The target is a DUF4469 domain-containing protein from Gracilimonas, possibly a single domain of it.

Target sequence: MAQNTNKKELVIRGEPVISSDQIIADRDVNYDVNGKLAAGLLVKASQMDLTIQSTLGVLSIMGYKNSVLVLLSPQEDKVTIIKEGLEPLDILLSQAGIELESGKVWEIEVTEQLKKNTSDELSIVKELEYLKNELVANRRDNKNAEGILAAGLKIYSDWENLEISVSDPDKLLKVQEGENYYLVYVLPEVQELRISMPGKKPLTINLSQTTLESGRVYSLSVE

Starting minibinder sequence: SEEEIDAEIHVDEDGILYMYIGEEDEDGEEIELYRDKIKVEDDDEAYALAQMFNRVVDRLERRQ

Here is the predicted structure of the unmutated complex.
């Protein structure tokens, strides 16, 4: 058995749409076994050798340079798109918003993208992130003069030259920059964080409903 | 077939620790699983992070 270990997967890009200019002609060869005129599914896929299957059986496949036109019974409910080396893409037509009709063609775009990490891999690397965050948050320099350990707020942002403040400046202990984030250390009682940069409206982050714990790091994104 | 975990950890002269974990697929393309950098305060912190990093890499390698 060939294991599918490729880190790429097939996906539908965008929303399926009814073609404005393609139809299925009323010809004897375009009818299903129940005497209904076929519906079409135009699979747009650049330079891909795809195999296409369906529950009721594909009536016909016509290949073009950047697409494949698949003729299906209008009663078809599932299409499977297969590329060698990748997991099959199962498309439950009604769930994808595709309602096949005799003589009409739906268009979908299929492309490859990098798989998101699987749940197992994601869990493993998240553990590293968690352990690193706790080690950093528990640094000796993250305590105030009374020995109270700060909580960390990891703020992911593409913004540059962020200014970060709290209403009582003594409760903001430190800001560190990382790869694509700012790591902000505040006393756990802080209820509001203000973020600003030149040319952008200031943001206020309300923390009153968040129970911050000393030595913990919480993550958030700012766009 | 074996997919290979590619891992790198090092500290530069400014005390910044770099961490990277990637996975090479069958076609030789690298997929990034984790990347970060952080200024470490001392050698003990760098060592602790390296131990955590190595345990995570070992778990990823054993999963395969």
């Amino acid at each position: 058995m060939a294991q599918n270990t490729n880190k790429k997967e097939l996906v539908i890009r965008g929303e399926p749409v009814i073609s404005s200019d393609q139809i299925i002609a009323d010809r004897d060869v375009n009818y299903d076994v129940n005497g209904k005129l076929a519906a079409g599914l135009l699979v747009k896929a650049s330079q891909m050798d795809l195999t296409i299957q369906s529950t009721l059986g594909v009536l016909s496949i016509m290949g073009y340079k950047n697409s494949v036109l698949v003729l299906l019974s209008p009663q078809e409910d599932k299409v499977t798109i297969i590329k060698e080396g990748l997991e099959p893409l199962d498309i439950l037509l009604s769930q994808a918003g595709i309602e096949l009709e005799s003589g009409k063609v739906w268009e979908i775009e299929v492309t490859e993208q990098l798989k998101k990490n699987t749940s197992d891999e994601l869990s493993i690397v998240k553990e590293l992130e968690y352990l690193k965050n706790e080690l950093v948050a528990n640094r000796r320099d993250n305590k105030n003069a009374e020995g109270i350990l700060a909580a960390g707020l990891k703020i992911y942002s593409d913004w540059e030259n962020l200014e970060i403040s709290v209403s009582d400046p003594d409760k903001l202990l430190k800001v560190q920059e990382g790869e694509n984030y700012y790591l902000v250390y505040v006393l756990p009682e802080v209820q509001e964080l203000r973020i600003s940069m030149p040319g952008k409206k200031p943001l206020t982050i309300n923390l009153s409903q968040t129970t911050l714990e000393s030595g913990r790091v919480y993550s958030l994104s700012v766009e | 077939s074996e997919e290979e975990i590619d891992a790198e950890i090092h500290v530069d002269e400014d005390g910044i620790l770099y961490m990277y974990i990637g996975e090479e697929d069958e076609d030789g393309e690298e997929i990034e699983l984790y990347r970060d950098k952080i200024k470490v305060e001392d050698d003990d912190e760098a060592y602790a992070l390296a131990q955590m990093f190595n345990r995570v890499v070992d778990r990823l390698e054993r999963r395969q």

All structures and binding effects described here are computed predictions, and none has been measured.

What happens when the binder's helix takes the mutation L49K? Predicted affinity falls, and the starting design remains the running best. Leu49 packs against the target's Lys132, whereas the lysine variant has no reliable placement on the target. A likely reason is that a positive charge now sits beside another, where leucine offered a nonpolar surface to the lysine's hydrocarbon stem.

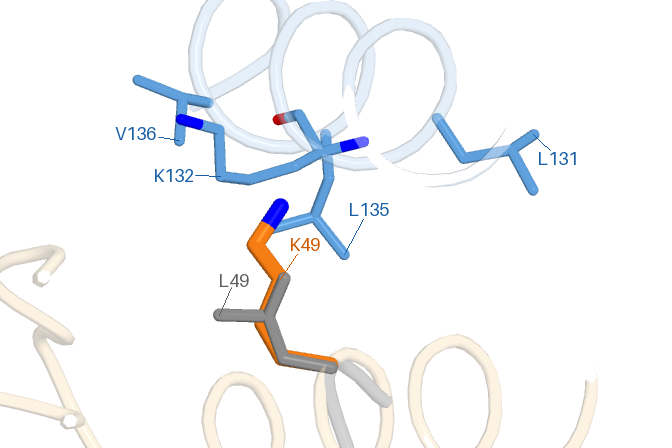
L49K overlaid on the earlier pose near the target's Leu131, Lys132, Leu135 and Val136, with the old side chain gray, the new one orange and target residues blue. In every panel, a dashed line is a polar contact in that particular model; the discussion ignores those that don't recur across predictions.

How does K39E, in the binder's third strand, fare? The modelled interaction is about as strong as before, and the mutation is not kept. Both lysine and glutamate make a backbone hydrogen bond to the target's Arg139, which may explain why reversing the side chain's charge matters so little.

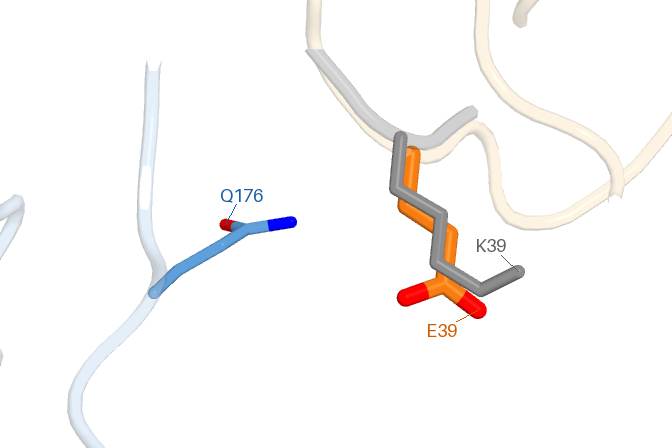
K39E beside the target's Gln176.

What does the next trial, I31L+E41T, do? The pair is predicted to strengthen binding and becomes the running best. In the third strand, Leu31 keeps isoleucine's contact with the target's Lys7 and trades Leu114 for Gln3. In the loop, Thr41 still lies against the target's Arg139 but removes a negative charge near its Asp141. Meanwhile, the target's Glu121 loses its salt bridge to the binder's Arg63 and gains a hydrogen bond from Gln64. Less repulsion is a plausible benefit, though neither mutation is tested alone.

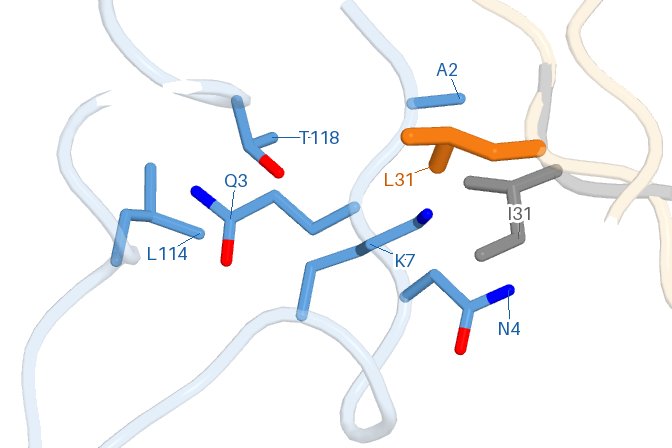
I31L among the target's Gln3, Lys7 and Leu114.

Where does I21M+V40D+R63H lead? This variant is far less likely to bind, by the model, and is dropped. The binder's strand residue Ile21 and loop residue Val40 only graze the target, while Arg63, in the helix, hydrogen-bonds to the target's Asn117 and pairs with its Asp120. Histidine is shorter and mostly uncharged, so it would struggle to replace arginine. With no dependable pose, the three effects cannot be separated.

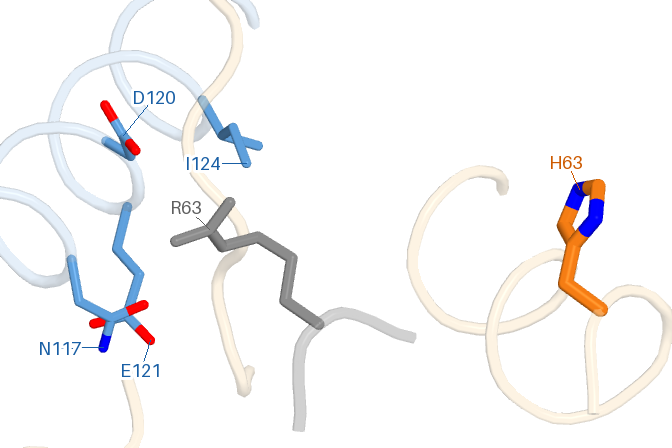
R63H overlaid on the earlier pose near the target's Asn117, Asp120, Glu121 and Ile124.

And M52L, alone in the binder's helix? The modelled interaction gets stronger, making this the running best. Met52 packs on the target's Leu131, while Leu52 reaches Leu128, Leu131 and Lys132. The branched side chain seems to fit this nonpolar face of the target's helix more fully. Farther off, the binder's Asp42 gains a salt bridge to the target's Arg139, and Lys39 exchanges its backbone bond to that arginine for one with the backbone of Glu177.

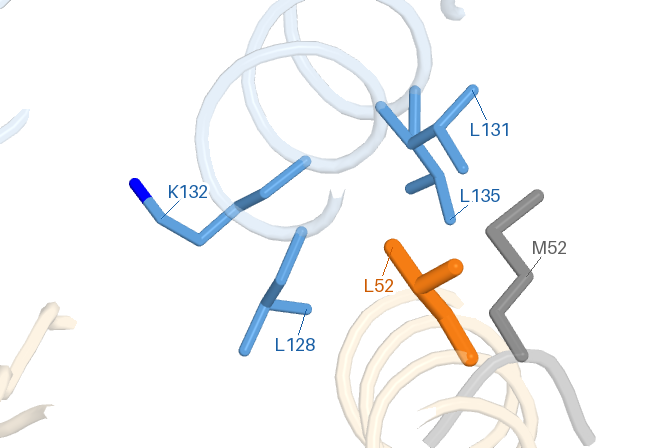
M52L against the target's Leu128, Leu131, Lys132 and Leu135.

What is the effect of I38V in the third strand? Predicted affinity falls steeply, so isoleucine stays. The binder's Ile38 rests on the target's Gln176, and the valine variant yields no credible complex. Valine is just one carbon smaller, which suggests a snug fit here, although that contact alone does not explain so large a loss.

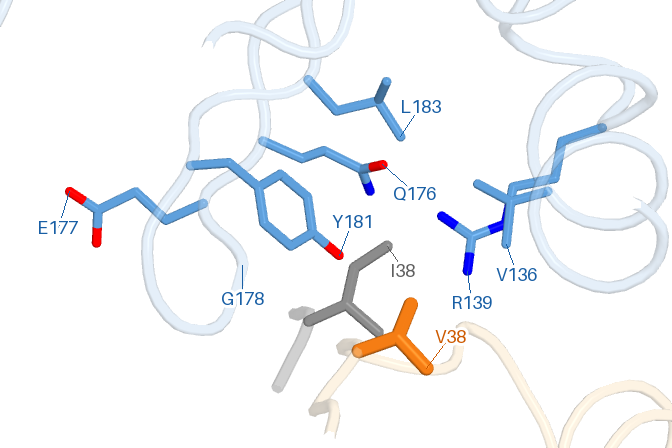
I38V near the target's Val136, Gln176, Tyr181 and Leu183.

How does the design respond to E3L+L49M+V56A? The combination is predicted to weaken binding and is set aside. The binder's loop position 3 has no lasting target contact in either form. Leu49 touches the target's Lys132, Leu135 and Val136, but Met49 misses Val136. Ala56 still meets the target's Leu128 with a smaller side chain, and the binder's unchanged Leu52 loses Leu128 and Lys132. Looser packing along the helix is a reasonable explanation.

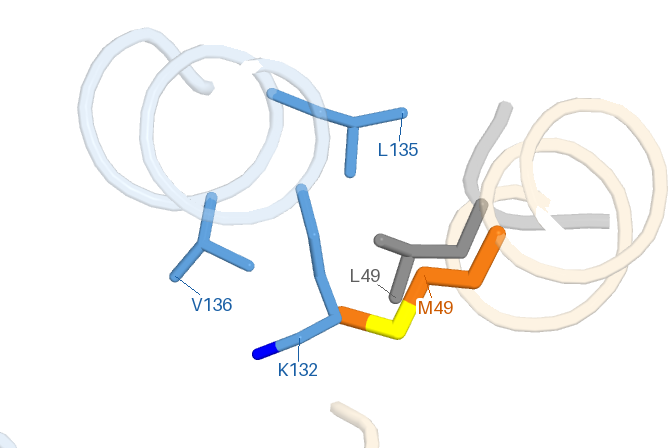
L49M beside the target's Lys132, Leu135 and Val136.

What comes of E3M+E32K+Y34N? The modelled interaction gets much weaker, with no trustworthy pose, and the running best stands. The binder's position 3 makes no steady contact, and Glu32 merely brushes the target's Gln3 and Asn4. Its strand neighbor Tyr34, however, covers the target's Val125 and Leu128 and hydrogen-bonds to Glu129. Asparagine lacks the ring's area and reach, making Y34N the leading suspect, though it is not isolated.

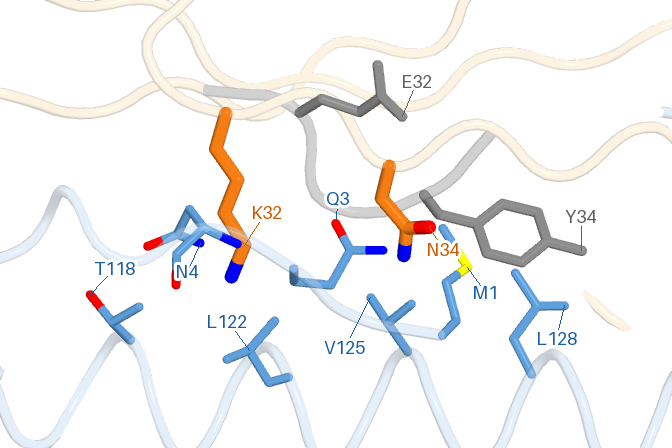
Y34N and E32K overlaid on the earlier pose near the target's Gln3, Asn4, Val125 and Leu128.

What follows from three helix mutations, L49Y+R59A+L60I? Predicted affinity falls sharply, and none is kept. Tyr49 loses the target's Val136, Ala59 gives up arginine's packing on Ile124 and salt bridge to Glu127, and Ile60 keeps Ile124 but loses Glu121. The binder also shifts, and its Tyr34 parts from the target's Val125 and Glu129. A bulky ring and a missing charge pair could both contribute.

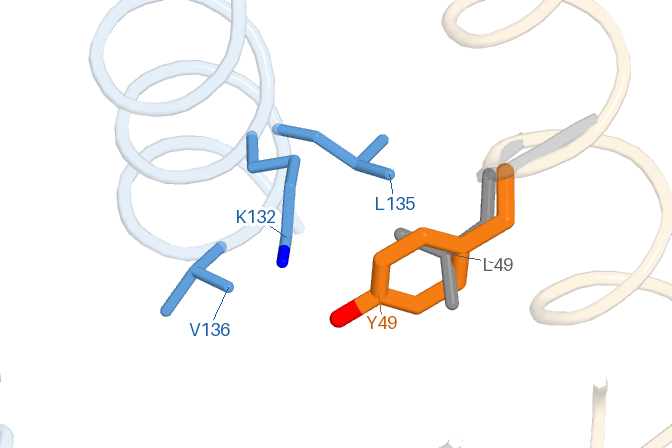
L49Y near the target's Lys132, Leu135 and Val136, with the old binder overlaid on the new pose.

How does E23F+L31I+L49Y compare with the running best? By the model it is much less likely to bind, and it is discarded without a convincing pose. Phe23 removes a binder strand charge near the target's Glu121, and Ile31 restores the starting residue at a position now only skimming Asn4, Asn6 and Lys7. The mutation shared with the previous trial is L49Y. That points to, without proving, a preference for leucine's shape against the target's Lys132, Leu135 and Val136.

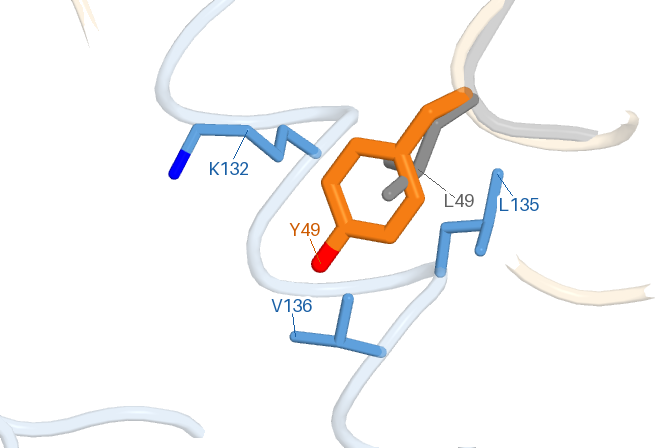
L49Y overlaid on the earlier pose beside the target's Lys132, Leu135 and Val136.

What about R35H+E45Q? Together they are predicted to weaken binding greatly, and neither is carried forward. The binder's strand residue Arg35 has only a glancing contact with the target's Glu179. Glu45, in the helix, forms a salt bridge with the target's Arg139 and a hydrogen bond with Gln176. Both mutations remove a charge that complements the target, but the variant has no reliable pose to show which matters.

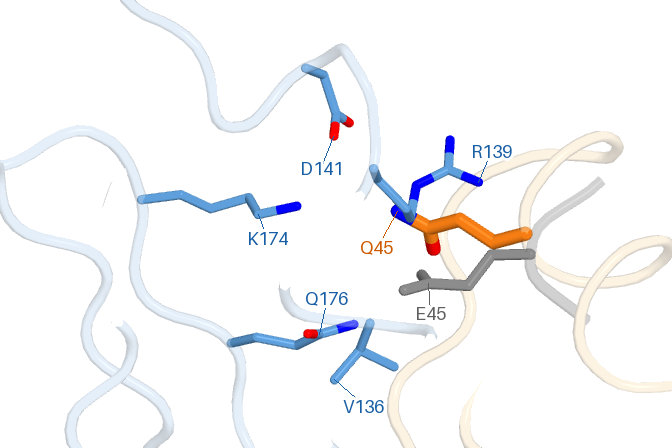
E45Q overlaid on the earlier pose near the target's Arg139, Asp141 and Gln176.

What does the trial of L31P+L60P show? Predicted affinity drops a long way, and the running best is unchanged. The binder's Leu31 lies lightly against the target's N-terminal stretch, while Leu60 packs on Glu121 and Ile124. Proline lacks a backbone hydrogen-bond donor and tends to disrupt both strands and helices, so damage to the binder's fold may be why no clear pose emerges.

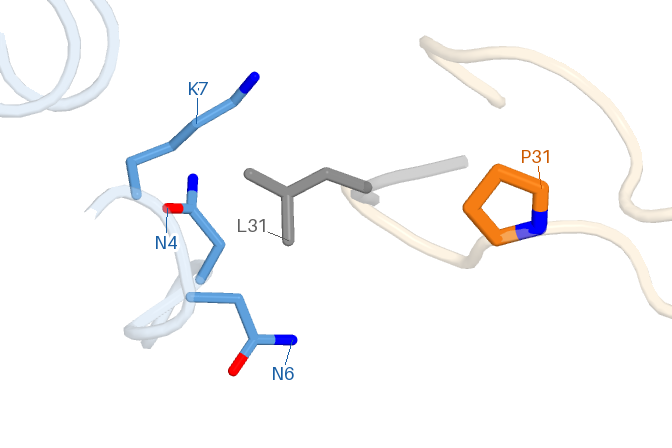
L31P overlaid on the earlier pose near the target's Asn4, Asn6 and Lys7.

How does K39S+V56Y turn out? The modelled interaction becomes far weaker, leaving no settled pose, and the pair is rejected. The binder's Lys39 bonds to the target's Gln176 and Glu177 through backbone hydrogen bonds, which serine could in principle retain, and glutamate was tolerated here earlier. Suspicion therefore leans toward Tyr56, whose ring may crowd the spot where the binder's compact valine meets the target's Leu128.

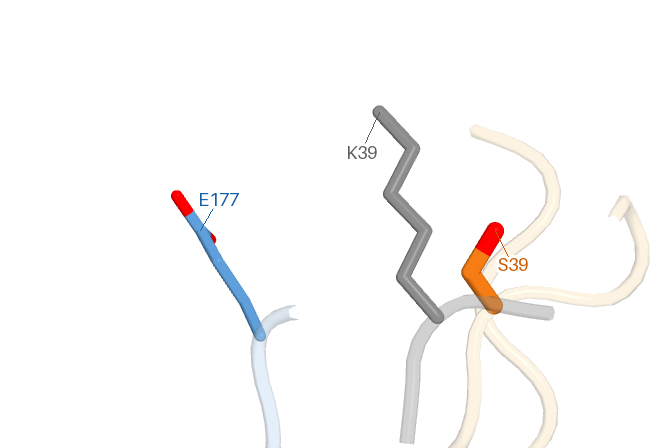
K39S overlaid on the earlier pose beside the target's Glu177.

What changes with E23L+L60M+Q64R? Predicted affinity rises, and this becomes the running best. All three positions lie near the target's Glu121. Leu23 removes a like charge, Met60 preserves packing on Glu121 and Ile124, and the terminal Arg64 turns glutamine's faint contact into a salt bridge. Better charge matching may outweigh the loss of the binder's Arg63 salt bridge to the target's Asp120, though the credit belongs to the set.

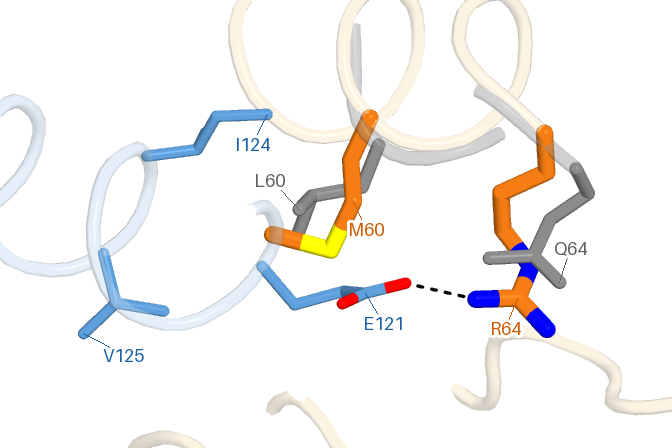
L60M and Q64R near the target's Glu121, Ile124 and Val125, with the old binder overlaid on the new pose.

What does E45Q do on its own? Predicted affinity holds roughly level, and the running best keeps glutamate. Gln45 loses the salt bridge to the target's Arg139 but still packs against it and hydrogen-bonds to Gln176. The charge thus looks dispensable here. This turns suspicion for the earlier R35H+E45Q loss toward R35H or the combination, although the rest of the binder has since changed.

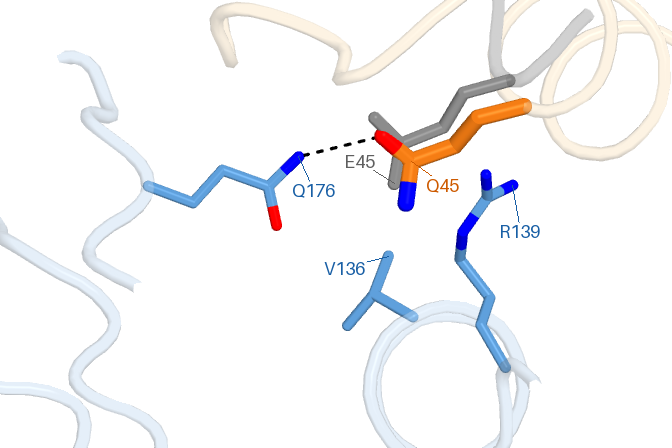
E45Q beside the target's Val136, Arg139 and Gln176.

What is the result of D42L+R59W? The variant is far less likely to bind, by the model, and is not kept. The binder's loop residue Asp42 pairs with the target's Arg139, despite lying near Asp141, and Arg59 pairs with Glu127. Nonpolar replacements can make neither salt bridge, and tryptophan adds bulk, either of which might explain the lack of a dependable pose.

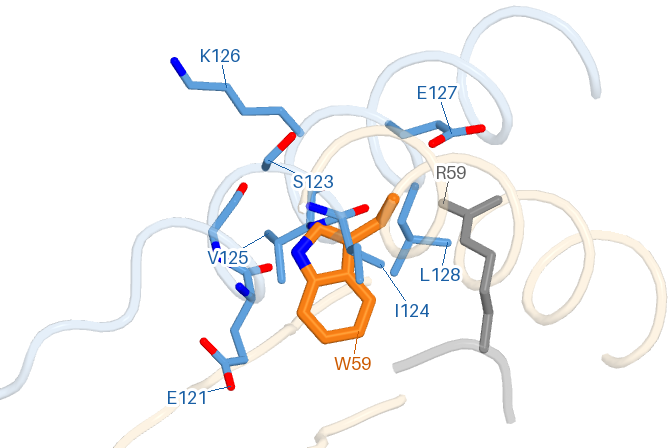
R59W overlaid on the earlier pose near the target's Ile124, Glu127 and Leu128.

The best design overall carries I31L+E41T, M52L and E23L+L60M+Q64R. It is predicted to bind far more strongly than the start, with a confidently modelled interface.

Final sequence: SEEEIDAEIHVDEDGILYMYIGLEDEDGEELELYRDKIKVTDDDEAYALAQLFNRVVDRMERRR

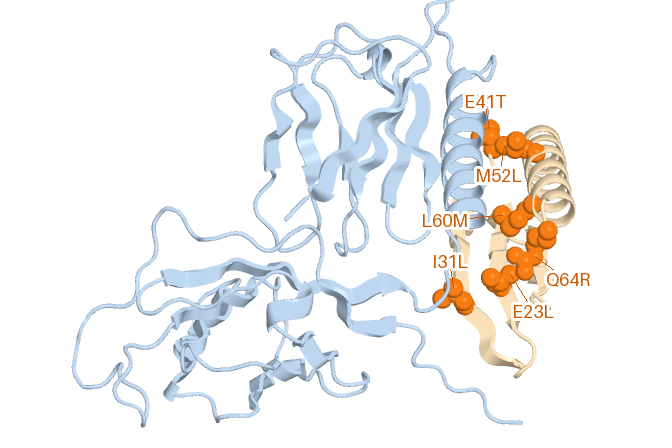
The whole final complex, with the target pale blue, the binder pale orange and side chains that differ from the start as orange spheres.

The predictions favor a binder that covers the target's helix from Ile124 to Val136 with well-fitted nonpolar side chains: leucine at binder positions 49 and 52, valine at 56, and methionine or leucine at 60. In the binder's strand, they favor keeping Tyr34 over the target's Val125 and Leu128, and Ile38 against Gln176. The binder's Asp36 engages the target's Lys132 and Tyr181, while Lys37 and Lys39 make backbone bonds to Glu179 and Glu177.

At the edges, the favored design matches charges, with the binder's Arg59 facing the target's Glu127, Arg64 facing Glu121 and Asp42 facing Arg139. It has neutral residues at binder positions 23 and 41, and position 45 accepts glutamate or glutamine. The predictions argue against lysine at 49 and valine at 38. Less certainly, since these come in combinations, they disfavor large rings at 49, 56 or 59, a small side chain at 34, and proline within the strand or helix.